# Antibody Fv variants at the surface of an HMA domain

The binder covered a largely helical surface of an HMA domain-containing protein from Hyphomicrobiales, together with neighboring loops and a short stretch of strand. Nonpolar side chains lay there among acidic and basic ones. All structures and binding outcomes described here were computational predictions, and none was measured experimentally.

Target sequence: MRTYKVTGMTCDGCETAVSRAIRQRPGEDTSVEADAGKSEVRVSESADPQIVVFAIDSAGYAVESVSD

Starting antibody Fv: VH: QVQLVQSGAEVKKPGSSVKVSCKASGGNFSGYRTNWVRQAPGQGLEWMGGIFPLFDLTNYAQKFQGRVTITADKSTSTAYMELSSLRSEDTAVYYCARVIHDEDEPIPALDVWGQGTTVTVSS VL: QSVLTQPPSASGTPGQRVTISCSGSSSDDGFAGFNWYQQLPGTAPKLLIYDNDKRLSGVPDRFSGSKSGTSASLAISGLQSEDEADYYCAAVDDILLVRVFGGGIKLTVL

Folding the sequences together gives this model.
């Protein structure tokens, strides 16, 4: 799992956005877990970070860091 | 309060390149994507691409793939857009813009814009 | 490439309600939904509406947004002369991972 630290996350909006972006890619079978209390989105490492960051940014959130 | 200040107007010859800067003040430069949008005279808005500075992750509109390069300098909070092989149809106002997250509510839209940089390509 | 389609122009008279349209594919709904920008002559675009129907702070409540299927609308009630501007819809294409603007619509207040 790769952890995306997300500034100002107040709901599961990031999880929905990331899940939708990933599921539109053929062959992707991944998990997405949002934790608003920790301001984190955890995503399967098979997911392309460019797609994940674009989804988070497009939903109006900021990515502070990414860790494995 | 985030502000975006762009470099000054440029006049270029066809076949040359232009590099426009966009300096951010305030806020988290590395955590927000800087987007580039242009507008030719009398025409609409056209998204060119953007960069997420934390990892130098770029994405470009297909129309500009191969001619546009977007970079960022985190130490100066400045994004750059370079457009090569200029043609007269590249004459436009070039804007940088960012999504700014309010801690209370996400705003999933470009709500902060630079003042624009006029690039004129004279044949 | 994804396209957002807007009529080239619209008009209304002071005090009337005008509706400006935008049509796109389901991928043009994007993660964030439809946004609306106003552009006055010689200025940068100004965000009015985000996420289909949410007004940015400071935008008058006579501006309202809505979405129906793959189409979006901006309504301006109580039309005023200062509302004469270009209006752009925008969305994110979550297949191509790009931002898309409509062609813009010139609103004339008669």
């Amino acid at each position: 799992m790769r952890t995306y630290k997300v500034t100002g996350m107040t709901c599961d909006g990031c999880e929905t956005a990331v899940s939708r972006a990933i599921r539109q890619r053929p062959g992707e079978d991944t998990s997405v877990e949002a934790d608003a209390g920790k301001s984190e989105v955890r995503v399967s490492e098979s997911a392309d970070p460019q797609i994940v960051v674009f989804a988070i940014d497009s939903a109006g959130y900021a990515v502070e860091s990414v860790s494995d | 309060q985030v502000q975006l200040v762009q470099s000054g107007a440029e006049v270029k010859k066809p076949g040359s390149s232009v590099k426009v800067s966009c300096k951010a003040s305030g806020g988290n430069f590395s955590g927000y994507r800087t987007n580039w949008v242009r507008q030719a005279p009398g025409q609409g808005l056209e998204w060119m691409g953007g960069i997420f500075p934390l990892f130098d992750l770029t994405n470009y509109a297909q129309k500009f793939q191969g001619r546009v390069t977007i970079t960022a300098d985190k130490s100066t909070s400045t994004a750059y857009m370079e457009l090569s092989s200029l043609r007269s149809e590249d004459t436009a106002v070039y804007y940088c813009a960012r999504v700014i997250h309010d801690e209370d509510e996400p705003i999933p839209a470009l709500d902060v814009w630079g003042q624009g940089t006029t690039v004129t390509v004279s044949s | 490439q994804s396209v957002l389609t807007q009529p080239p122009s619209a008009s209304g008279t002071p005090g009337q309600r005008v509706t400006i349209s935008c049509s796109g594919s389901s991928s043009d709904d994007g993660f964030a939904g439809f946004n609306w920008y106003q552009q006055l002559p010689g200025t940068a675009p100004k965000l009015l509406i985000y996420d289909n129907d949410k007004r940015l702070s400071g935008v008058p409540d006579r501006f309202s947004g809505s979405k129906s299927g793959t189409s979006a609308s901006l309504a301006i009630s109580g039309l005023q002369s200062e509302d004469e501007a270009d209006y752009y819809c925008a969305a994110v294409d979550d297949i191509l991972l790009v931002r898309v603007f409509g062609g813009g619509i010139k609103l004339t207040v008669l």

Numbering is sequential along each chain and follows no antibody scheme. Binder residues carry the prefix VH or VL, and residues without a prefix belong to the target.

In the starting model, CDR-H1 and CDR-H2 covered the helical residues V53, F54 and D57 and the stretch from A62 to V66. CDR-H3 lay against G8, A59, G60 and Y61, while CDR-L3 reached from R20, Q24 and R25 across to I51, F54, D57 and S58. Each mutant was built on, and compared with, the best design so far, termed the parent.

## The heavy-chain footprint and the surroundings of D57

With VH V99→N, the binder was predicted to hold the target about as tightly as before, and the parent was kept. The valine in CDR-H3 had rested against G60, whereas asparagine only grazed it, and VL L97 lost its contact with I51. Neither contact seemed decisive in this background.

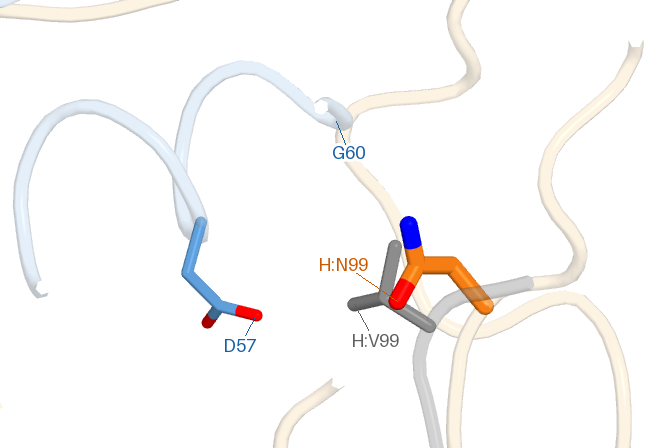
VH V99→N is shown near target D57 and G60, with the old side chain gray, the new one orange and target residues blue. Here and below, any dashes link polar atoms that lie close in one sampled model; some don't hold up in repeat predictions, and the text doesn't count them.

For VH G31→E, the computed binding verdict was neutral, and the edit was not retained. The CDR-H1 glycine had formed a backbone-to-backbone hydrogen bond with V63. Glutamate gave this up and brought a negative charge close to E64, while VH F55 gained contact with S65. Both local changes would ordinarily be costly, so the contacts did not readily explain the tolerance.

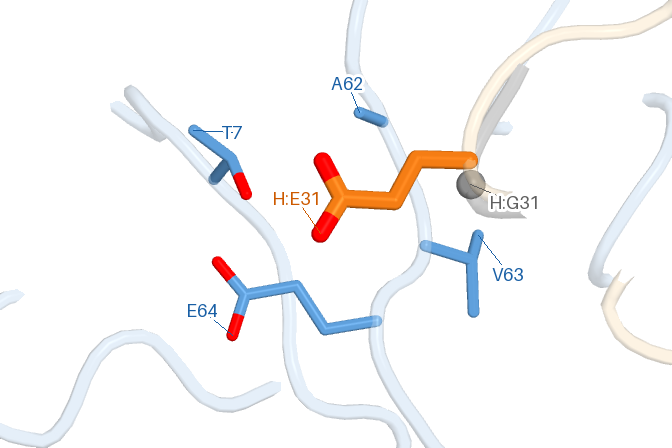
VH G31→E is shown with target T7, A62, V63 and E64.

VH G31→I + VH H101→E + VL R99→N gave what was predicted to be a poorer binder than the parent, and the set was dropped. The original residues had supplied the backbone bond to V63, CDR-H3 packing against G8 and Y61 with a hydrogen bond to the G60 backbone, and a CDR-L3 salt bridge with D57. The mutant could not be placed reliably on the target, so its contacts were unknown, and no single edit could be blamed.

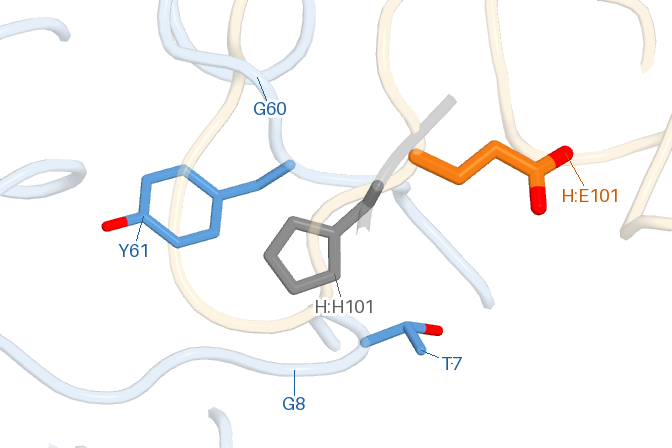
VH H101→E is shown with the mutant laid onto the parent's pose, beside target T7, G8, G60 and Y61.

VH L54→M, when placed in the parent, seemed inconsequential for predicted binding and was not kept. Leucine and methionine both lay against E64 from this CDR-H2 position, consistent with one flexible nonpolar side chain standing in for another of similar size.

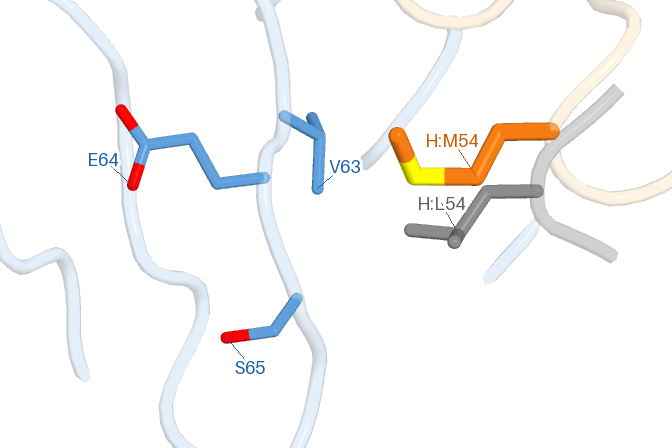
VH L54→M is shown with target V63, E64 and S65.

Against the parent, VH R33→I was predicted to make a far better binder, and this mutant became the new parent. The CDR-H1 arginine had formed a salt bridge and a backbone hydrogen bond with D57. Isoleucine preserved the backbone bond and replaced the charge pair with packing against F54 and D57. Elsewhere, VH L57 shifted from V53 to P49, VL L97 gained A21, and VL V92 lost F54. Burying a nonpolar side chain beside the target's aromatic ring was probably worth more than the salt bridge, whose partners must shed water to meet.

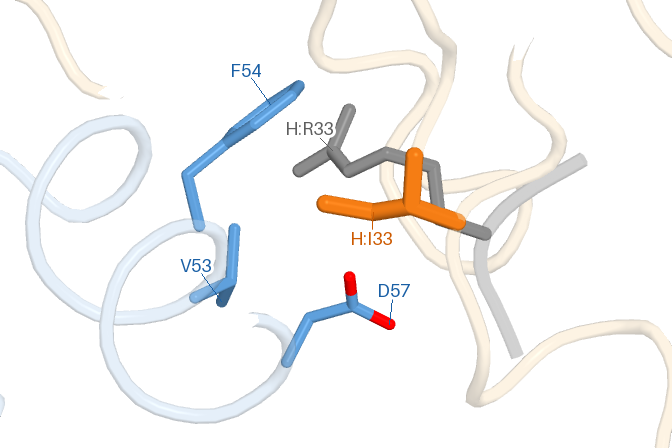
VH R33→I is shown with target V53, F54 and D57.

## The F54 patch and the strand at V66

According to the structural model, VL L97→D greatly decreased binding, and the edit was rejected. This CDR-L3 leucine had nestled among A21, I51, F54 and A55. Aspartate instead formed a salt bridge with R25. The heavy-chain contacts also rearranged: among other changes, VH H101 gained a hydrogen bond to D57, while CDR-H1 lost its hold on A62 and V63. The new charge pair apparently could not make up for uncovering a hydrophobic patch.

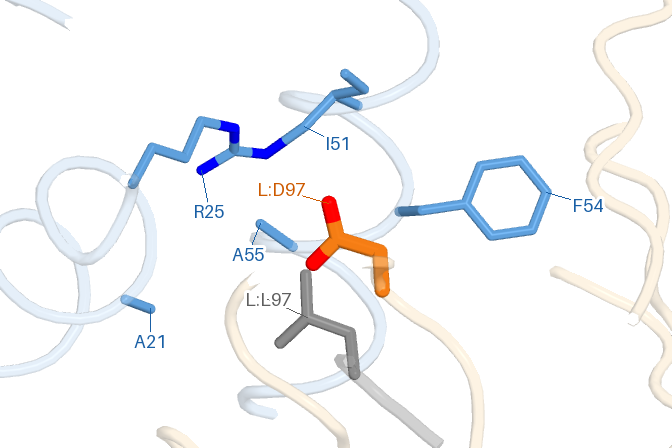
VL L97→D is shown with target A21, R25, I51, F54 and A55.

With VH I33→N, the binder was expected to bind far less tightly, so isoleucine stayed. Asparagine made only glancing contact with F54 and D57, without the close packing or backbone bond of its predecessor. CDR-H2 gained contacts with V53, V63 and E64 but lost those with P49 and Q50. Because the two side chains are broadly similar in size, the result suggested that nonpolar character mattered at this position.

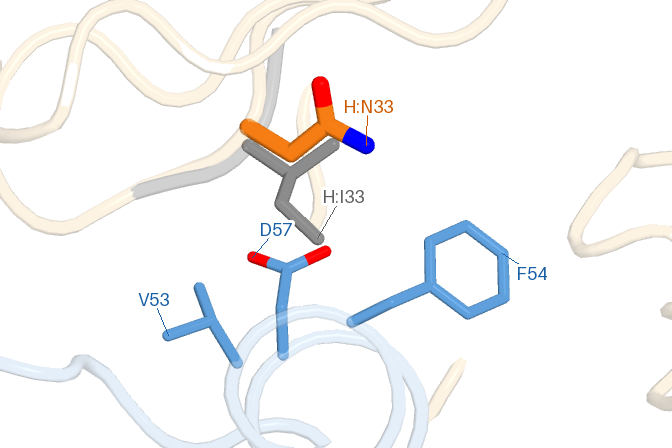
VH I33→N is shown with target V53, F54 and D57.

For VH F55→L, the predicted binding verdict was favorable, and the edit was carried forward. Both side chains leaned on V66 from CDR-H2, and the other change noted was that VL D94 no longer packed against R20. The smaller aliphatic residue may have fitted the strand more comfortably, but the contacts themselves did not account for the gain.

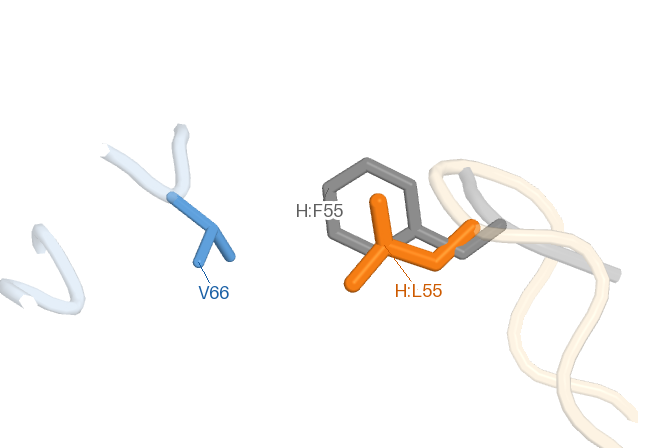
VH F55→L is shown with target V66.

VL A32→V + VL V92→A + VL R99→W yielded a better binder than the parent in the prediction, and all three edits were adopted. In CDR-L1, the new valine brushed R20, where alanine had made no consistent contact. In CDR-L3, VL A92 met F54 whereas the valine had met S58, and VL W99 settled against S58 in place of the arginine's salt bridge with D57. Among the wider adjustments, VH I33 gained V53 and VH L54 gained V63, while VH N59 lost F54 and VL L97 lost A21 and A55. The smaller residue at VL 92 may have made room for tryptophan, although the contributions of the edits were not separated.

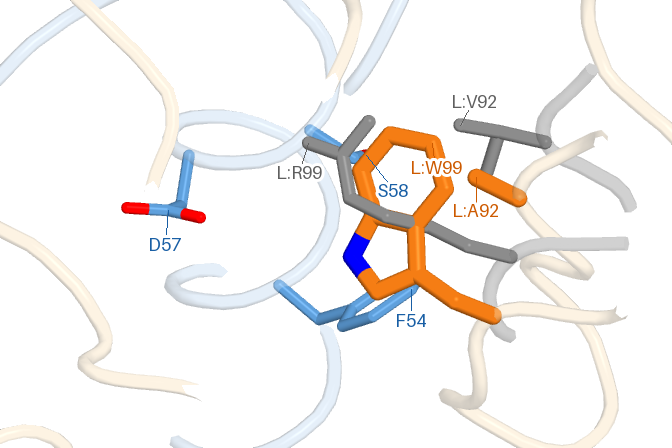
VL R99→W + VL V92→A are shown with target F54, D57 and S58.

## Around V53 and along the polar margins

In the model, VH F52→M seemed to make little difference to binding, and the parent was retained. Methionine covered V53 and V63 just as the CDR-H2 phenylalanine had, while VH L57 gained V53 and VH L54 lost S65. This site therefore appeared to accept nonpolar bulk with or without an aromatic ring.

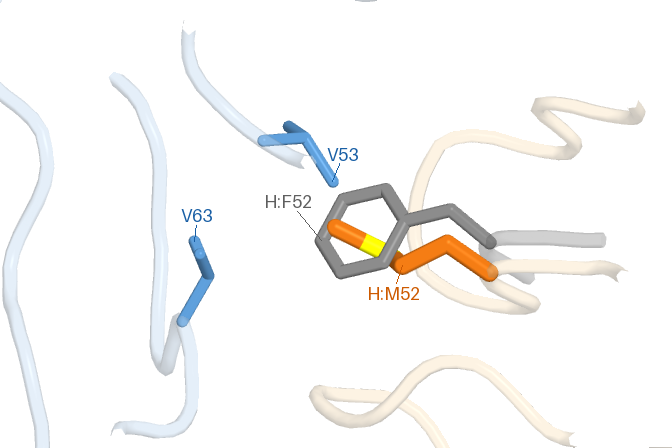
VH F52→M is shown with target V53 and V63.

Against the parent, VH N59→Q was predicted to leave binding essentially unchanged, and it was not taken forward. The CDR-H2 asparagine had scarcely reached Q50, whereas glutamine, longer by a methylene group, formed a hydrogen bond with it. Such a bond may bring little net benefit when both amides can bond to water instead.

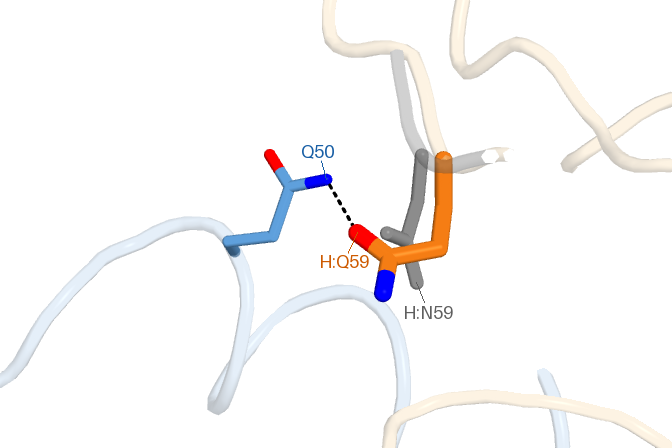
VH N59→Q is shown with target Q50.

According to the structural model, VH I100→E left binding about the same, and the parent stood. The CDR-H3 isoleucine had only skimmed G60, and glutamate made no persistent contact with the target. The position probably lay far enough outside the packed interface to accommodate a charge.

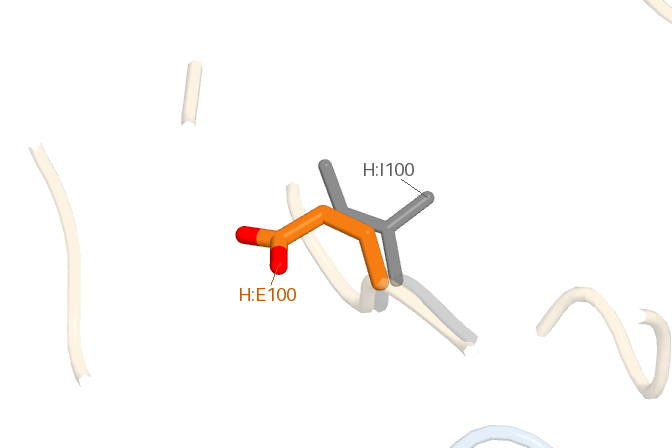
VH I100→E is shown with no target residue near enough to be drawn.

With VL I95→Q, the modelled binder appeared to bind about as tightly as the parent, which was kept. Glutamine preserved the CDR-L3 isoleucine's packing against Q24 and its backbone hydrogen bond to R25, and added a hydrogen bond to Q24. As at VH 59, an extra bond to a target glutamine brought no evident advantage.

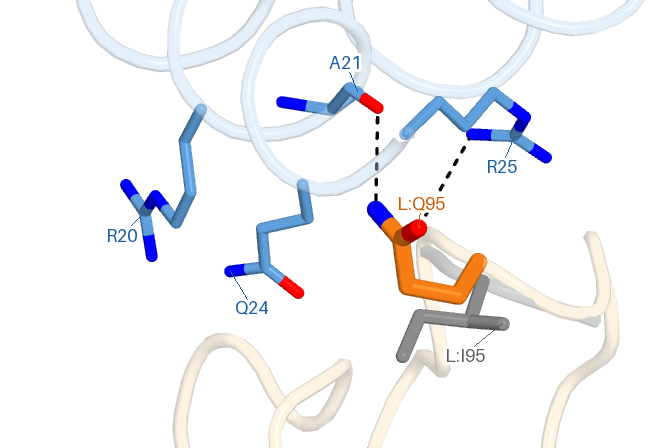
VL I95→Q is shown with target R20, A21, Q24 and R25.

## The helical face and its flanking loops and strand

For VH I33→F, the computed verdict on binding was neutral, and isoleucine was retained. Phenylalanine reproduced the packing against V53, F54 and D57 and the backbone bond to D57. VH N28 gained a hydrogen bond to the V63 backbone and VH N59 gained one to Q50, while VH L54 lost packing with V63 and VH H101 with G8. Taken with the arginine and asparagine variants, this suggested that VH 33 favored a substantial hydrophobic side chain, either branched or aromatic.

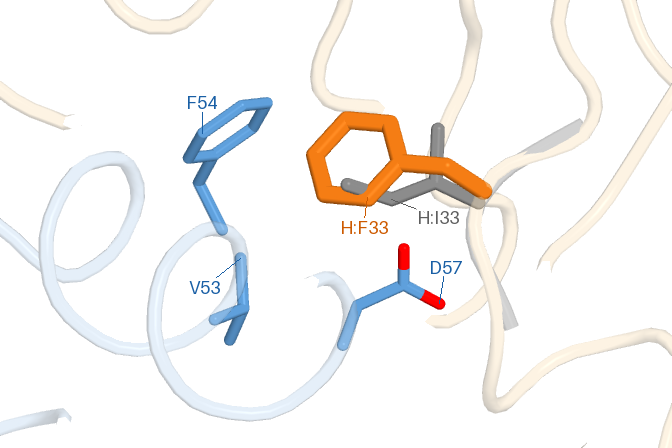
VH I33→F is shown with target V53, F54 and D57.

VH H101→N + VH P106→A + VL L97→K produced a far poorer predicted binder than the parent, and the set was discarded. In CDR-H3, asparagine kept the hydrogen bond to the G60 backbone but lost the histidine's contacts with G8 and Y61, while alanine touched G60 and Y61 as proline had. Lysine still lay against I51 and F54 but no longer against Q50. Nearby, VL F31 lost its backbone bond to R20, and VL D94 lost its salt bridge with R20 and backbone bond to R25. A charge at VL 97 was a plausible cause, given the aspartate result, but the CDR-H3 edits could also have contributed.

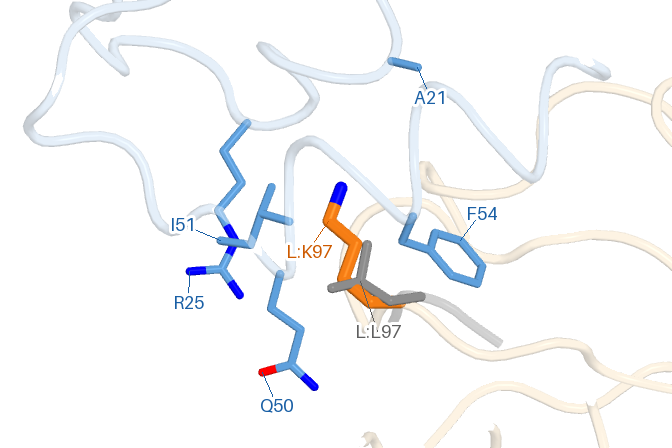
VL L97→K is shown with target A21, R25, Q50, I51 and F54.

VL D93→G, when placed in the parent, seemed strongly unfavorable to predicted binding and was rejected. The aspartate had made only marginal contact with F54, yet no dependable binding orientation emerged for the mutant. Direct contacts did not explain so large an effect. Glycine permits much greater backbone freedom and may have loosened CDR-L3, whose neighboring residues engaged the target.

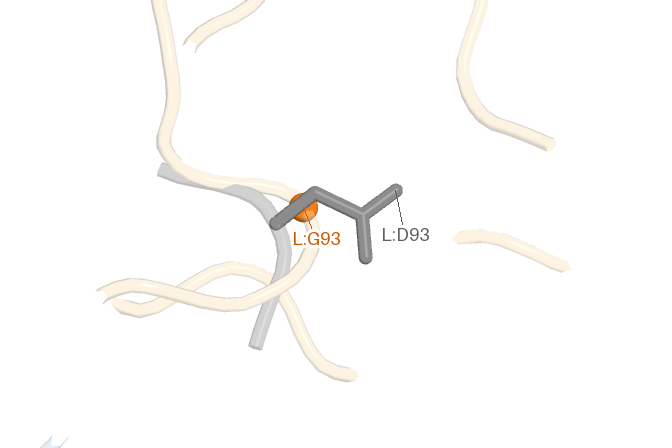
VL D93→G is shown with the mutant laid onto the parent's pose and no target residue near enough to be drawn.

Against the parent, VH L54→I was predicted to give an equivalent binder, and the edit was not adopted. Leucine had rested on V63 and S65, whereas isoleucine rested on E64. Together with the earlier methionine mutant, this implied that the strand accepted several nonpolar shapes at this CDR-H2 position.

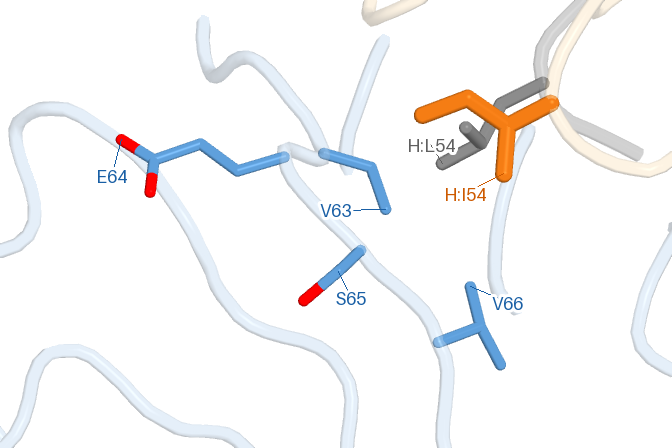
VH L54→I is shown with target V63, E64, S65 and V66.

## The assembled interface

The best design overall carried VH R33→I + VH F55→L + VL A32→V + VL V92→A + VL R99→W. It was predicted to bind far better than the starting Fv, and its interface was modelled with confidence.

Final sequence: VH: QVQLVQSGAEVKKPGSSVKVSCKASGGNFSGYITNWVRQAPGQGLEWMGGIFPLLDLTNYAQKFQGRVTITADKSTSTAYMELSSLRSEDTAVYYCARVIHDEDEPIPALDVWGQGTTVTVSS VL: QSVLTQPPSASGTPGQRVTISCSGSSSDDGFVGFNWYQQLPGTAPKLLIYDNDKRLSGVPDRFSGSKSGTSASLAISGLQSEDEADYYCAAADDILLVWVFGGGIKLTVL

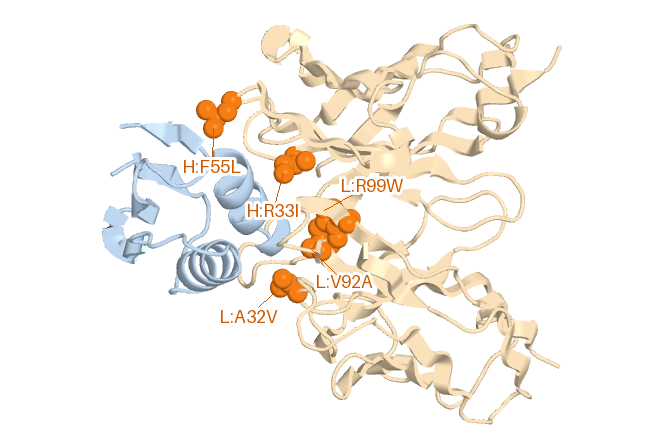
The whole final complex is shown with the target pale blue, the binder pale orange and the side chains that differ from the start as orange spheres.

The predictions chiefly favored hydrophobic coverage of the helix around F54. This meant isoleucine or phenylalanine at VH 33, against V53, F54 and D57, and leucine at VL 97, against I51 and F54. Leucine was preferred to phenylalanine at VH 55, beside V66. Tryptophan at VL 99, alanine at VL 92 and valine at VL 32 were favored as a group. Around this core, VH H101 bonded to the G8 and G60 backbones and VL D94 paired with R20, although neither residue was tested alone.

The models tolerated other nonpolar residues at VH 52 and VH 54, and polar replacements at VH 31, VH 59, VH 99, VH 100 and VL 95, without clear gain. They disfavored polar or charged residues at VH 33, an acidic and possibly a basic residue at VL 97, and glycine at VL 93. Above all, they argued against exchanging nonpolar packing near F54 for a salt bridge with D57 or R25.